# Side-chain replacements in an antibody Fv modelled against a PqqD family protein

The target was a PqqD family protein from Deinococcus.

Target sequence: MTRRCLRGASIVCGMDTKMIWTTTPEVMATELPDAVVILDEGGEMYQLSGVARAIWLALPADLETLTATVTAQFEVGVQAAQADISAFLSEMTQKGLLTQSG

Starting Fv (heavy chain H: and light chain L:, each numbered sequentially): VH: QVQLVQSGAEVKKPGASVKVSCKASGYTFTNYGISWVRQAPGQGIEWMGWINPITGNTNYAQKVQGRVTMTTDRSTSTAYMDLRSLRSDDTAVYYCARDKEVSLFLVRPSSKFDVWGQGTTVTVSS VL: DVVMTQSPLSLPVTLGQPASISCRSSQSLDPLENFTLLNWFQQRPGQSPRRLIYKFSKRASGVPDRFSGSGSGTDFTLKISRVEAEDVGFYYCMQSSISSSTFGGGTKVEIK

The predicted pose of the binder on its target:
């Protein structure tokens, strides 16, 4: 969060640009009861399950929203959830399955 | 070089258990799932199941469901297949094979089966 | 489970002649609907199997171009355009899905 910008009072003075994660537009995805199956533009298929499935289905979202989604569905603490989410976002972006905007 | 090396032949009596090992080398063990198949004498190939070494998740063929347990040990890059309550029709050569690519959060559903172990003969006789 | 049925069970061939092996699935294989893929394997006498074809028609690395795969839906074919002595052995189709794999019963290719 931002810090105080004015004399005498503590206020949020900067602007936080929330990073929003979004599925890549050319990706096709099918939701199954226990998985999401993704077909990318190059014809490669990927399967997500568990926490990865839950994160994918919550997109587009920021880190705060994803953290709430994971902690609501799984028995994990906030720090562990954020570690999993950060690793997921990194891997999926590296594979071209997600994009970010902020 | 990419290699899967299996444990040696086993002779068992009906009702016993067998645990076959499959040690991987030459690649990052956690990048691929391991499938187990078997081939009875003079018969075709039968898929038994698969394990994801990252998550420990397994899928077993219905015919062996309830009698098989597949595990991995990441520290030794070794997969294991434990078949219990052995019957004479479990006599076969058992193979491990490198299967679907996996990563921390993904499985690529395209089976690879590009590297096979040498096979382990299990004989079940009274 | 998906059942894979091969024919013929035994295929005697003459060197230099074509060979064709059929594989039928009990349900449609469709990578977009059922997330299922078809593979072909060769097993030479006394050896572990090796992959010939994946994703219905793509040749695996190092596989000669005399091998080709075709078909869709429930009917699939492996063709060898000109059989060589080294092609003797067993051939298996295999379906793979997100949860399981199933091999066909096999076809023995042997020289007349």
């Amino acid at each position: 969060m931002t810090r105080r910008c004015l004399r005498g009072a503590s206020i949020v003075c900067g602007m936080d640009t929330k990073m929003i994660w979004t599925t890549t537009p050319e990706v096709m995805a099918t939701e199954l009861p226990d998985a999401v199956v993704i077909l990318d533009e190059g014809g490669e298929m990927y399967q997500l399950s568990g926490v990865a499935r839950a994160i994918w289905l919550a997109l587009p979202a920021d880190l705060e929203t994803l953290t709430a989604t994971v902690t609501a569905q799984f028995e994990v603490g906030v720090q562990a959830a954020q570690a999993d989410i950060s690793a997921f976002l990194s891997e999926m972006t590296q594979k071209g399955l997600l994009t970010q905007s902020g | 070089q990419v290699q899967l090396v299996q444990s040696g032949a086993e002779v068992k009596k009906p009702g016993a258990s067998v645990k076959v090992s499959c040690k991987a080398s030459g690649y990052t063990f956690t990048n691929y799932g391991i499938s187990w198949v078997r081939q009875a004498p003079g018969q075709g190939i039968e898929w038994m199941g698969w394990i994801n070494p990252i998550t420990g998740n397994t899928n077993y063929a219905q015919k062996v469901q309830g009698r098989v347990t597949m595990t991995t040990d990441r520290s030794t890059s070794t997969a294991y297949m434990d078949l219990r309550s052995l019957r004479s029709d479990d006599t076969a050569v058992y193979y491990c094979a490198r299967d679907k690519e996996v990563s921390l959060f993904l499985v690529r559903p395209s089976s690879k089966f590009d590297v096979w172990g040498q096979g382990t003969t299990v004989t079940v006789s009274s | 489970d998906v059942v894979m049925t091969q024919s013929p069970l035994s295929l005697p061939v003459t060197l230099g002649q074509p060979a064709s092996i059929s594989c039928r699935s009990s349900q449609s294989l469709d990578p977009l609907e059922n997330f299922t893929l078809l593979n072909w394997f060769q097993q030479r006498p006394g050896q572990s199997p090796r992959r010939l074809i994946y994703k219905f028609s793509k040749r695996a690395s190092g596989v000669p171009d005399r091998f080709s795969g075709s078909g869709s839906g429930t009917d699939f074919t492996l063709k060898i355009s000109r059989v060589e002595a080294e092609d003797v052995g067993f051939y298996y189709c295999m379906q793979s899905s997100i949860s399981s794999s199933t091999f066909g019963g096999g076809t023995k290719v042997e020289i007349k």

Binding was never measured, and all structures and outcomes described here were computed predictions.

## 1. H:Phe113→Met

H:Phe113, in CDR-H3, had no stable contact with the target. Methionine was predicted to improve binding, and this variant became the working design. The new residue also made no stable contact, while L:Leu37 lost its packing on target Met45 and L:Ile98 on target Gln47. The contacts did not explain the gain.

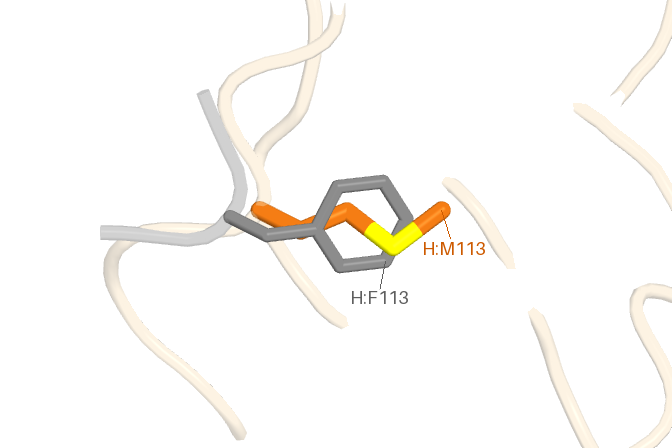
H:Phe113→Met, with the old side chain gray and the new one orange; target residues, otherwise blue, are too distant to appear. The close-ups each come from a single predicted structure, whose polar contacts are dashed; the text goes by what most predictions agree on, which may be fewer bonds.

## 2. L:Leu37→Phe

In the working design, L:Leu37 of CDR-L1 no longer touched the target consistently. Predicted binding was stronger with phenylalanine, which was kept. The ring packed against target Met45, probably because it spanned a gap that leucine could not reliably fill.

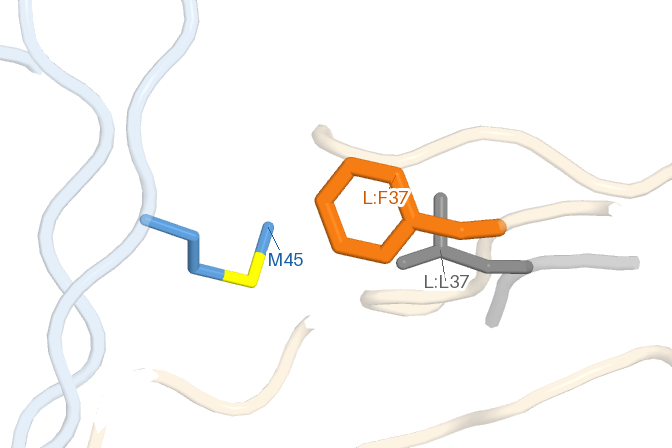
L:Leu37→Phe beside target Met45.

## 3. L:Phe35→Ser

L:Phe35, in CDR-L1, covered target Thr30, Leu32, Val37 and Met45. Serine caused a large predicted loss and was discarded. It only grazed target Val37 and Gln47, suggesting that so small and polar a residue left this mostly hydrophobic patch poorly covered.

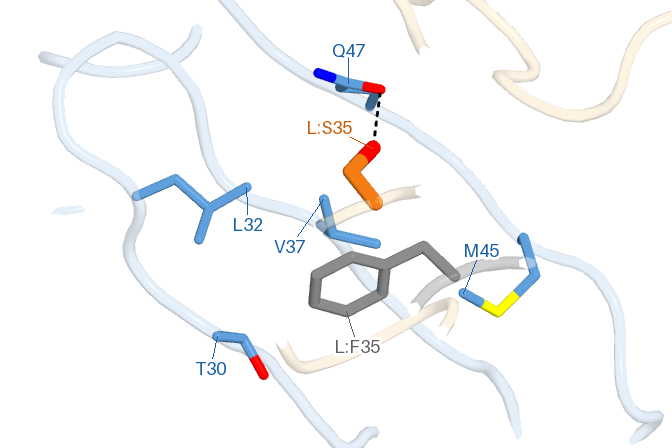
L:Phe35→Ser with target Thr30, Leu32, Val37, Met45 and Gln47.

## 4. H:Val107→Phe

H:Val107, in CDR-H3, shared a main-chain hydrogen bond with target Gln47. The phenylalanine variant was predicted to bind far worse and was dropped. It could not be placed reliably on the target, so its contacts were unknown. A bulky ring may have hindered the close approach needed for backbone pairing.

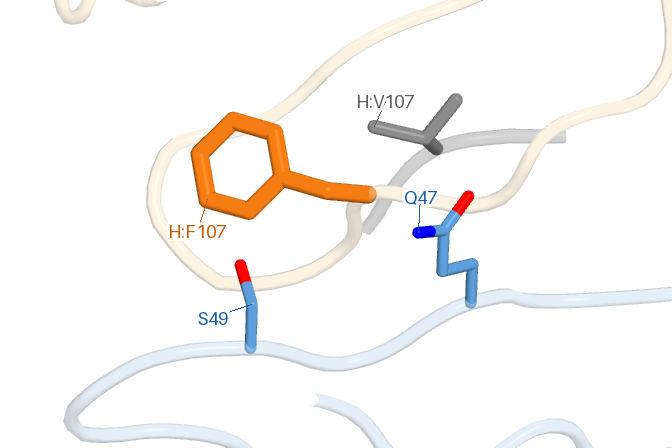
H:Val107→Phe overlaid on the earlier design's pose, with target Gln47 and Ser49.

## 5. H:Phe105→Ile

H:Phe105, in CDR-H3, rested on the target's helical residues Ala52, Asp84, Ala87 and Phe88. Isoleucine was predicted to impair binding and was not retained. It kept target Ala87 and Phe88 but exchanged Ala52 and Asp84 for Glu91 and Met92, while H:Leu106 lost target Leu48 and Met92. The shorter, branched side chain apparently failed to fill the ring's site and disturbed its neighbour.

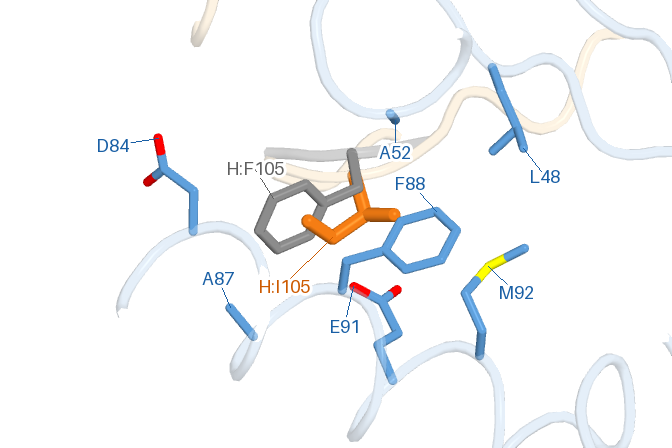
H:Phe105→Ile among target Leu48, Ala52, Asp84, Ala87, Phe88, Glu91 and Met92.

## 6. H:Pro109→Leu

H:Pro109, in CDR-H3, lay against target Met45 and Tyr46. Leucine gave a predicted gain and entered the working design. It preserved both contacts, added target Val37 and Gln47, and formed a main-chain hydrogen bond with Met45, although L:Ile98 lost target Val37. Unlike proline, leucine has a backbone NH to donate, so better strand pairing and wider packing may both have contributed.

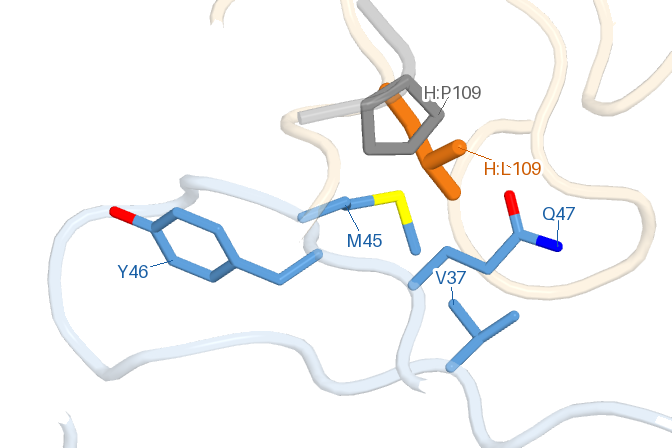
H:Pro109→Leu with target Val37, Met45, Tyr46 and Gln47.

## 7. H:Leu106→Ile

H:Leu106, in CDR-H3, contacted target Tyr46, Leu48, Met92 and Lys95. Predicted binding was essentially unchanged with isoleucine, so leucine stayed. The isomer traded target Met92 for Glu91, and H:Ser110 gained a hydrogen bond to target Glu44. Similar hydrophobic volume probably served about equally well.

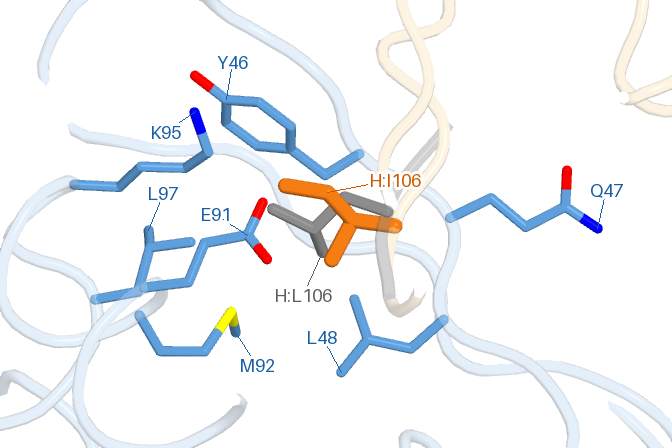
H:Leu106→Ile among target Tyr46, Leu48, Glu91, Met92 and Lys95.

## 8. H:Val107→Leu

H:Val107 still paired with the backbone of target Gln47. With leucine, predicted binding was weaker, and valine was retained. The hydrogen bond survived, leucine packed on Gln47, and H:Ser110 bonded to target Glu44, so lost contacts did not account for the result. Compact, β-branched valine may suit an extended backbone here better than leucine or phenylalanine.

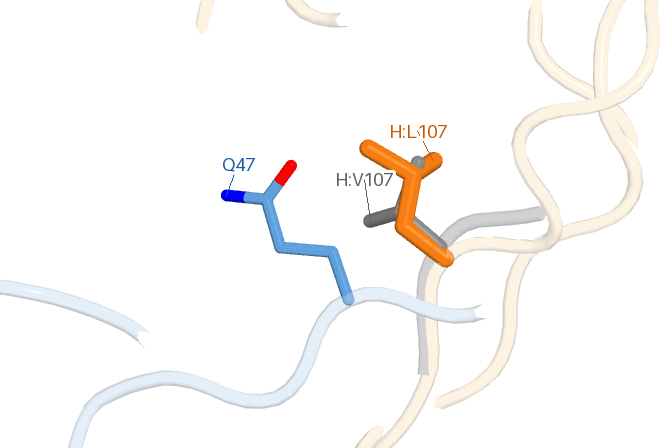
H:Val107→Leu beside target Gln47.

## 9. H:Glu101→Asp

H:Glu101, in CDR-H3, made no persistent target contact. Aspartate had little effect on predicted binding and was not adopted. It likewise formed no lasting contact, consistent with a charge-preserving change outside the interface.

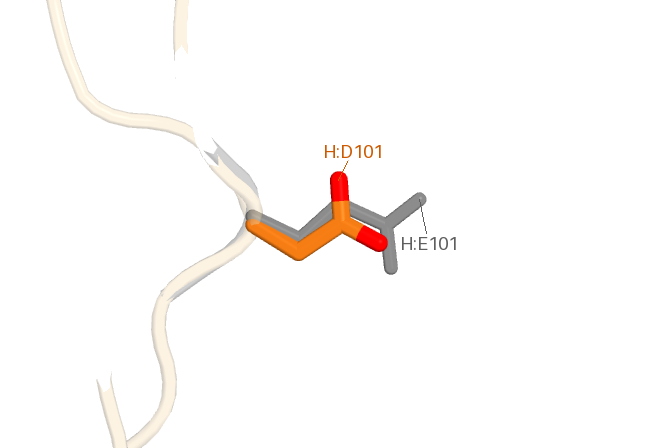
H:Glu101→Asp, with no target residue near enough to draw.

## 10. L:Pro31→Trp

L:Pro31, in CDR-L1, only brushed target Met45. The tryptophan variant was predicted to bind about as well, and proline remained. The indole packed on target Leu39, Gly43 and Met45. This added surface may have been peripheral, or its benefit offset by the loss of proline's rigidity.

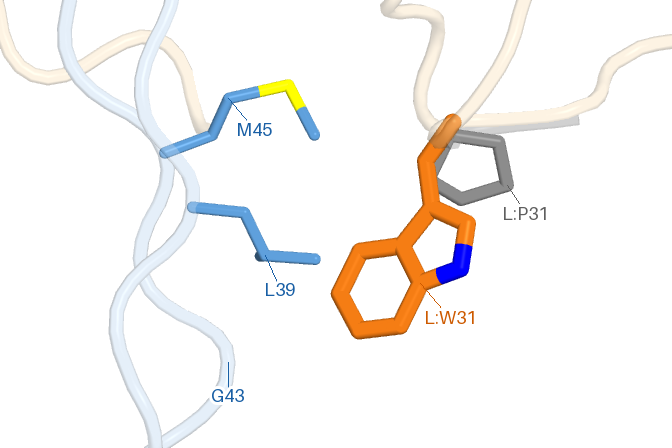
L:Pro31→Trp with target Leu39, Gly43 and Met45.

## 11. L:Phe35→Thr

L:Phe35 still spanned target Thr30, Leu32, Val37 and Met45. Threonine produced no clear predicted gain or loss and was not carried forward. It held target Val37 and Met45, while H:Ser110 bonded to target Glu44 and L:Leu32 reached target Met28. Its methyl group may have preserved packing that serine could not. However, serine had been tested before H:Leu109 also covered target Val37, so the backgrounds differed.

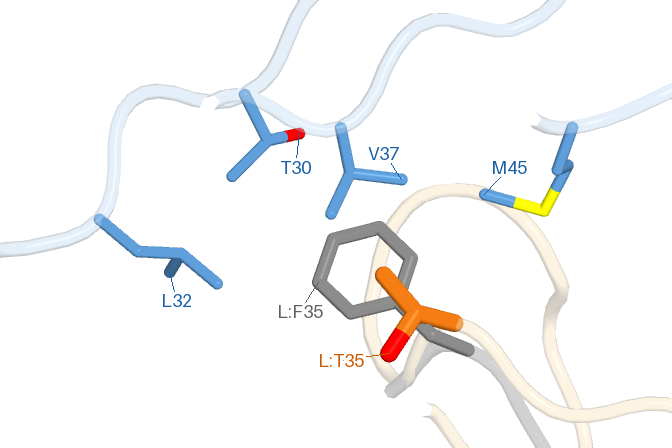
L:Phe35→Thr with target Thr30, Leu32, Val37 and Met45.

## 12. L:Phe35→Ile

The same ring, with the same target partners, was next replaced by isoleucine. Predicted binding hardly changed, and phenylalanine stayed. Like threonine, isoleucine packed on target Val37 and Met45, and the bond between H:Ser110 and target Glu44 appeared. Reaching target Thr30 and Leu32 thus seemed dispensable in this background.

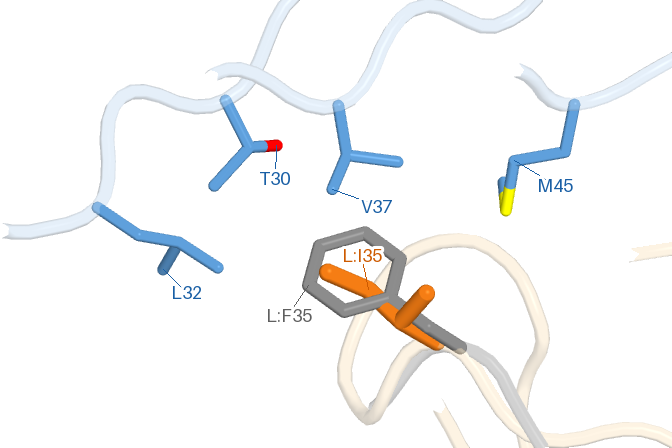
L:Phe35→Ile with target Thr30, Leu32, Val37 and Met45.

## 13. L:Pro31→Tyr

L:Pro31 had only its marginal contact with target Met45. Tyrosine left predicted binding about the same and was not kept. Its ring packed on Met45, but as with tryptophan, extra aromatic surface here appeared to offer no net benefit.

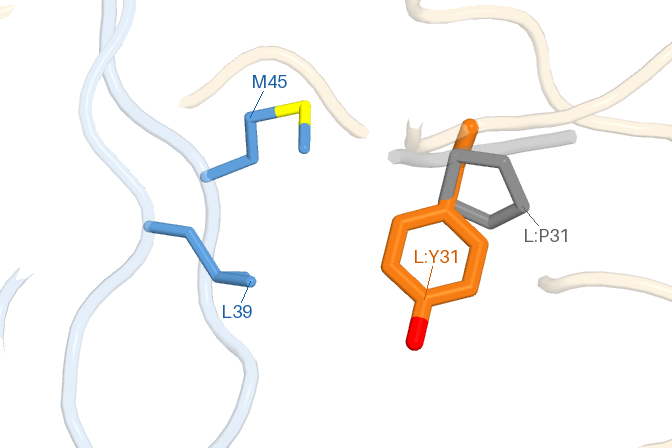
L:Pro31→Tyr near target Leu39 and Met45.

## 14. H:Ser103→His

H:Ser103, in CDR-H3, formed a hydrogen bond with target Glu91. Histidine was predicted to diminish binding and was rejected. It packed on target Glu91 and Lys95, with its hydrogen bond going to Lys95 instead. These contacts probably did not compensate for losing the bond between a small hydroxyl and the carboxylate.

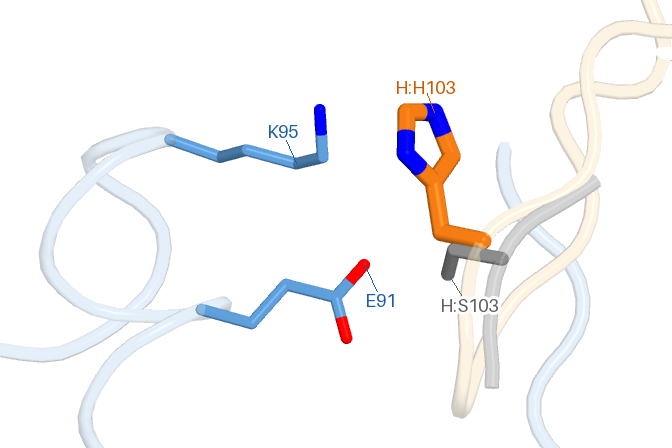
H:Ser103→His with target Glu91 and Lys95.

## 15. H:Arg108→Pro

H:Arg108, in CDR-H3, packed on target Glu44 and Tyr46, forming a salt bridge with the former and a hydrogen bond with the latter. Proline brought a predicted loss, so arginine stayed. Only the packing on Tyr46 remained. Removal of the charge pair was a likely cause, although proline may also have strained the backbone.

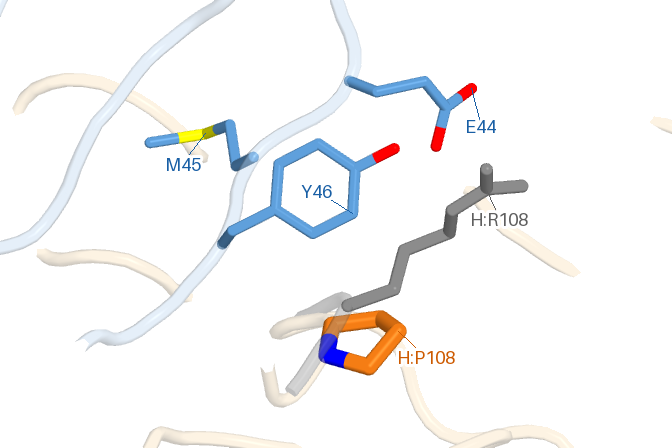
H:Arg108→Pro with target Glu44, Met45 and Tyr46.

## 16. H:Arg108→Lys

H:Arg108, still engaging target Glu44 and Tyr46, was replaced by lysine. Predicted binding was comparable, and the working design was left as it was. Lysine kept the packing and the salt bridge but lacked the hydrogen bond to Tyr46, suggesting that a long, positively charged side chain mattered more than that bond.

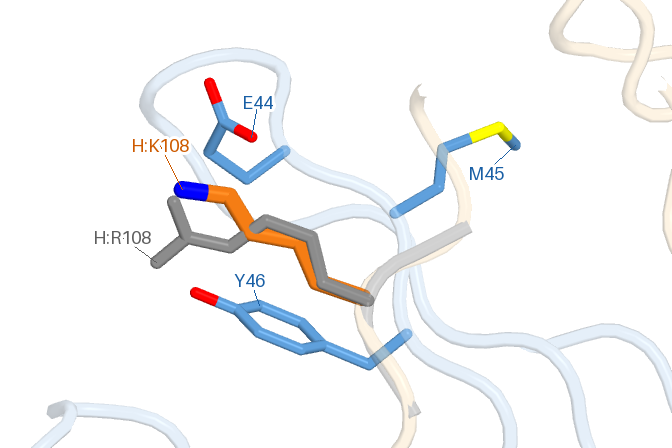
H:Arg108→Lys with target Glu44, Met45 and Tyr46.

## Final design and target preferences

The best design carried H:Phe113→Met + L:Leu37→Phe + H:Pro109→Leu, and its predicted binding was far stronger than that of the starting Fv. Its interface was modelled with confidence and also included a salt bridge from L:Lys55 in CDR-L2 to target Glu44.

Final Fv: VH: QVQLVQSGAEVKKPGASVKVSCKASGYTFTNYGISWVRQAPGQGIEWMGWINPITGNTNYAQKVQGRVTMTTDRSTSTAYMDLRSLRSDDTAVYYCARDKEVSLFLVRLSSKMDVWGQGTTVTVSS VL: DVVMTQSPLSLPVTLGQPASISCRSSQSLDPLENFTFLNWFQQRPGQSPRRLIYKFSKRASGVPDRFSGSGSGTDFTLKISRVEAEDVGFYYCMQSSISSSTFGGGTKVEIK

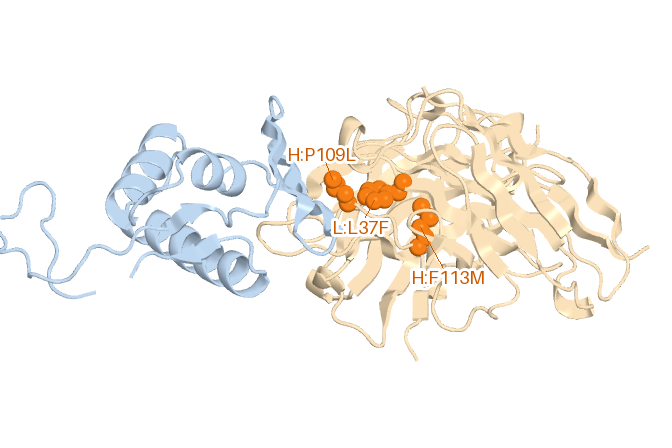
The final complex, with the target pale blue, the binder pale orange and the side chains that differ from the start as orange spheres.

The predictions favored an interface carried mainly by CDR-H3, lying across the target's helices and pairing with its strand. Toward the helices, they favored a small hydroxyl at H:103 for target Glu91, an aromatic ring at H:105, and leucine or isoleucine at H:106. Along the strand, they favored compact valine at H:107, arginine or lysine at H:108 for target Glu44, and leucine at H:109 for both packing and backbone bonding.

In CDR-L1, the predictions favored nonpolar cover of target Val37 and Met45, with phenylalanine at L:37 and, at least alongside H:Leu109, phenylalanine, isoleucine or threonine at L:35. Methionine was preferred at H:113 for no evident interface reason, while aromatics at L:31 and aspartate at H:101 offered no advantage. The replacements to avoid, by prediction, were above all phenylalanine at H:107 and serine at L:35, followed by leucine at H:107, isoleucine at H:105, histidine at H:103 and proline at H:108.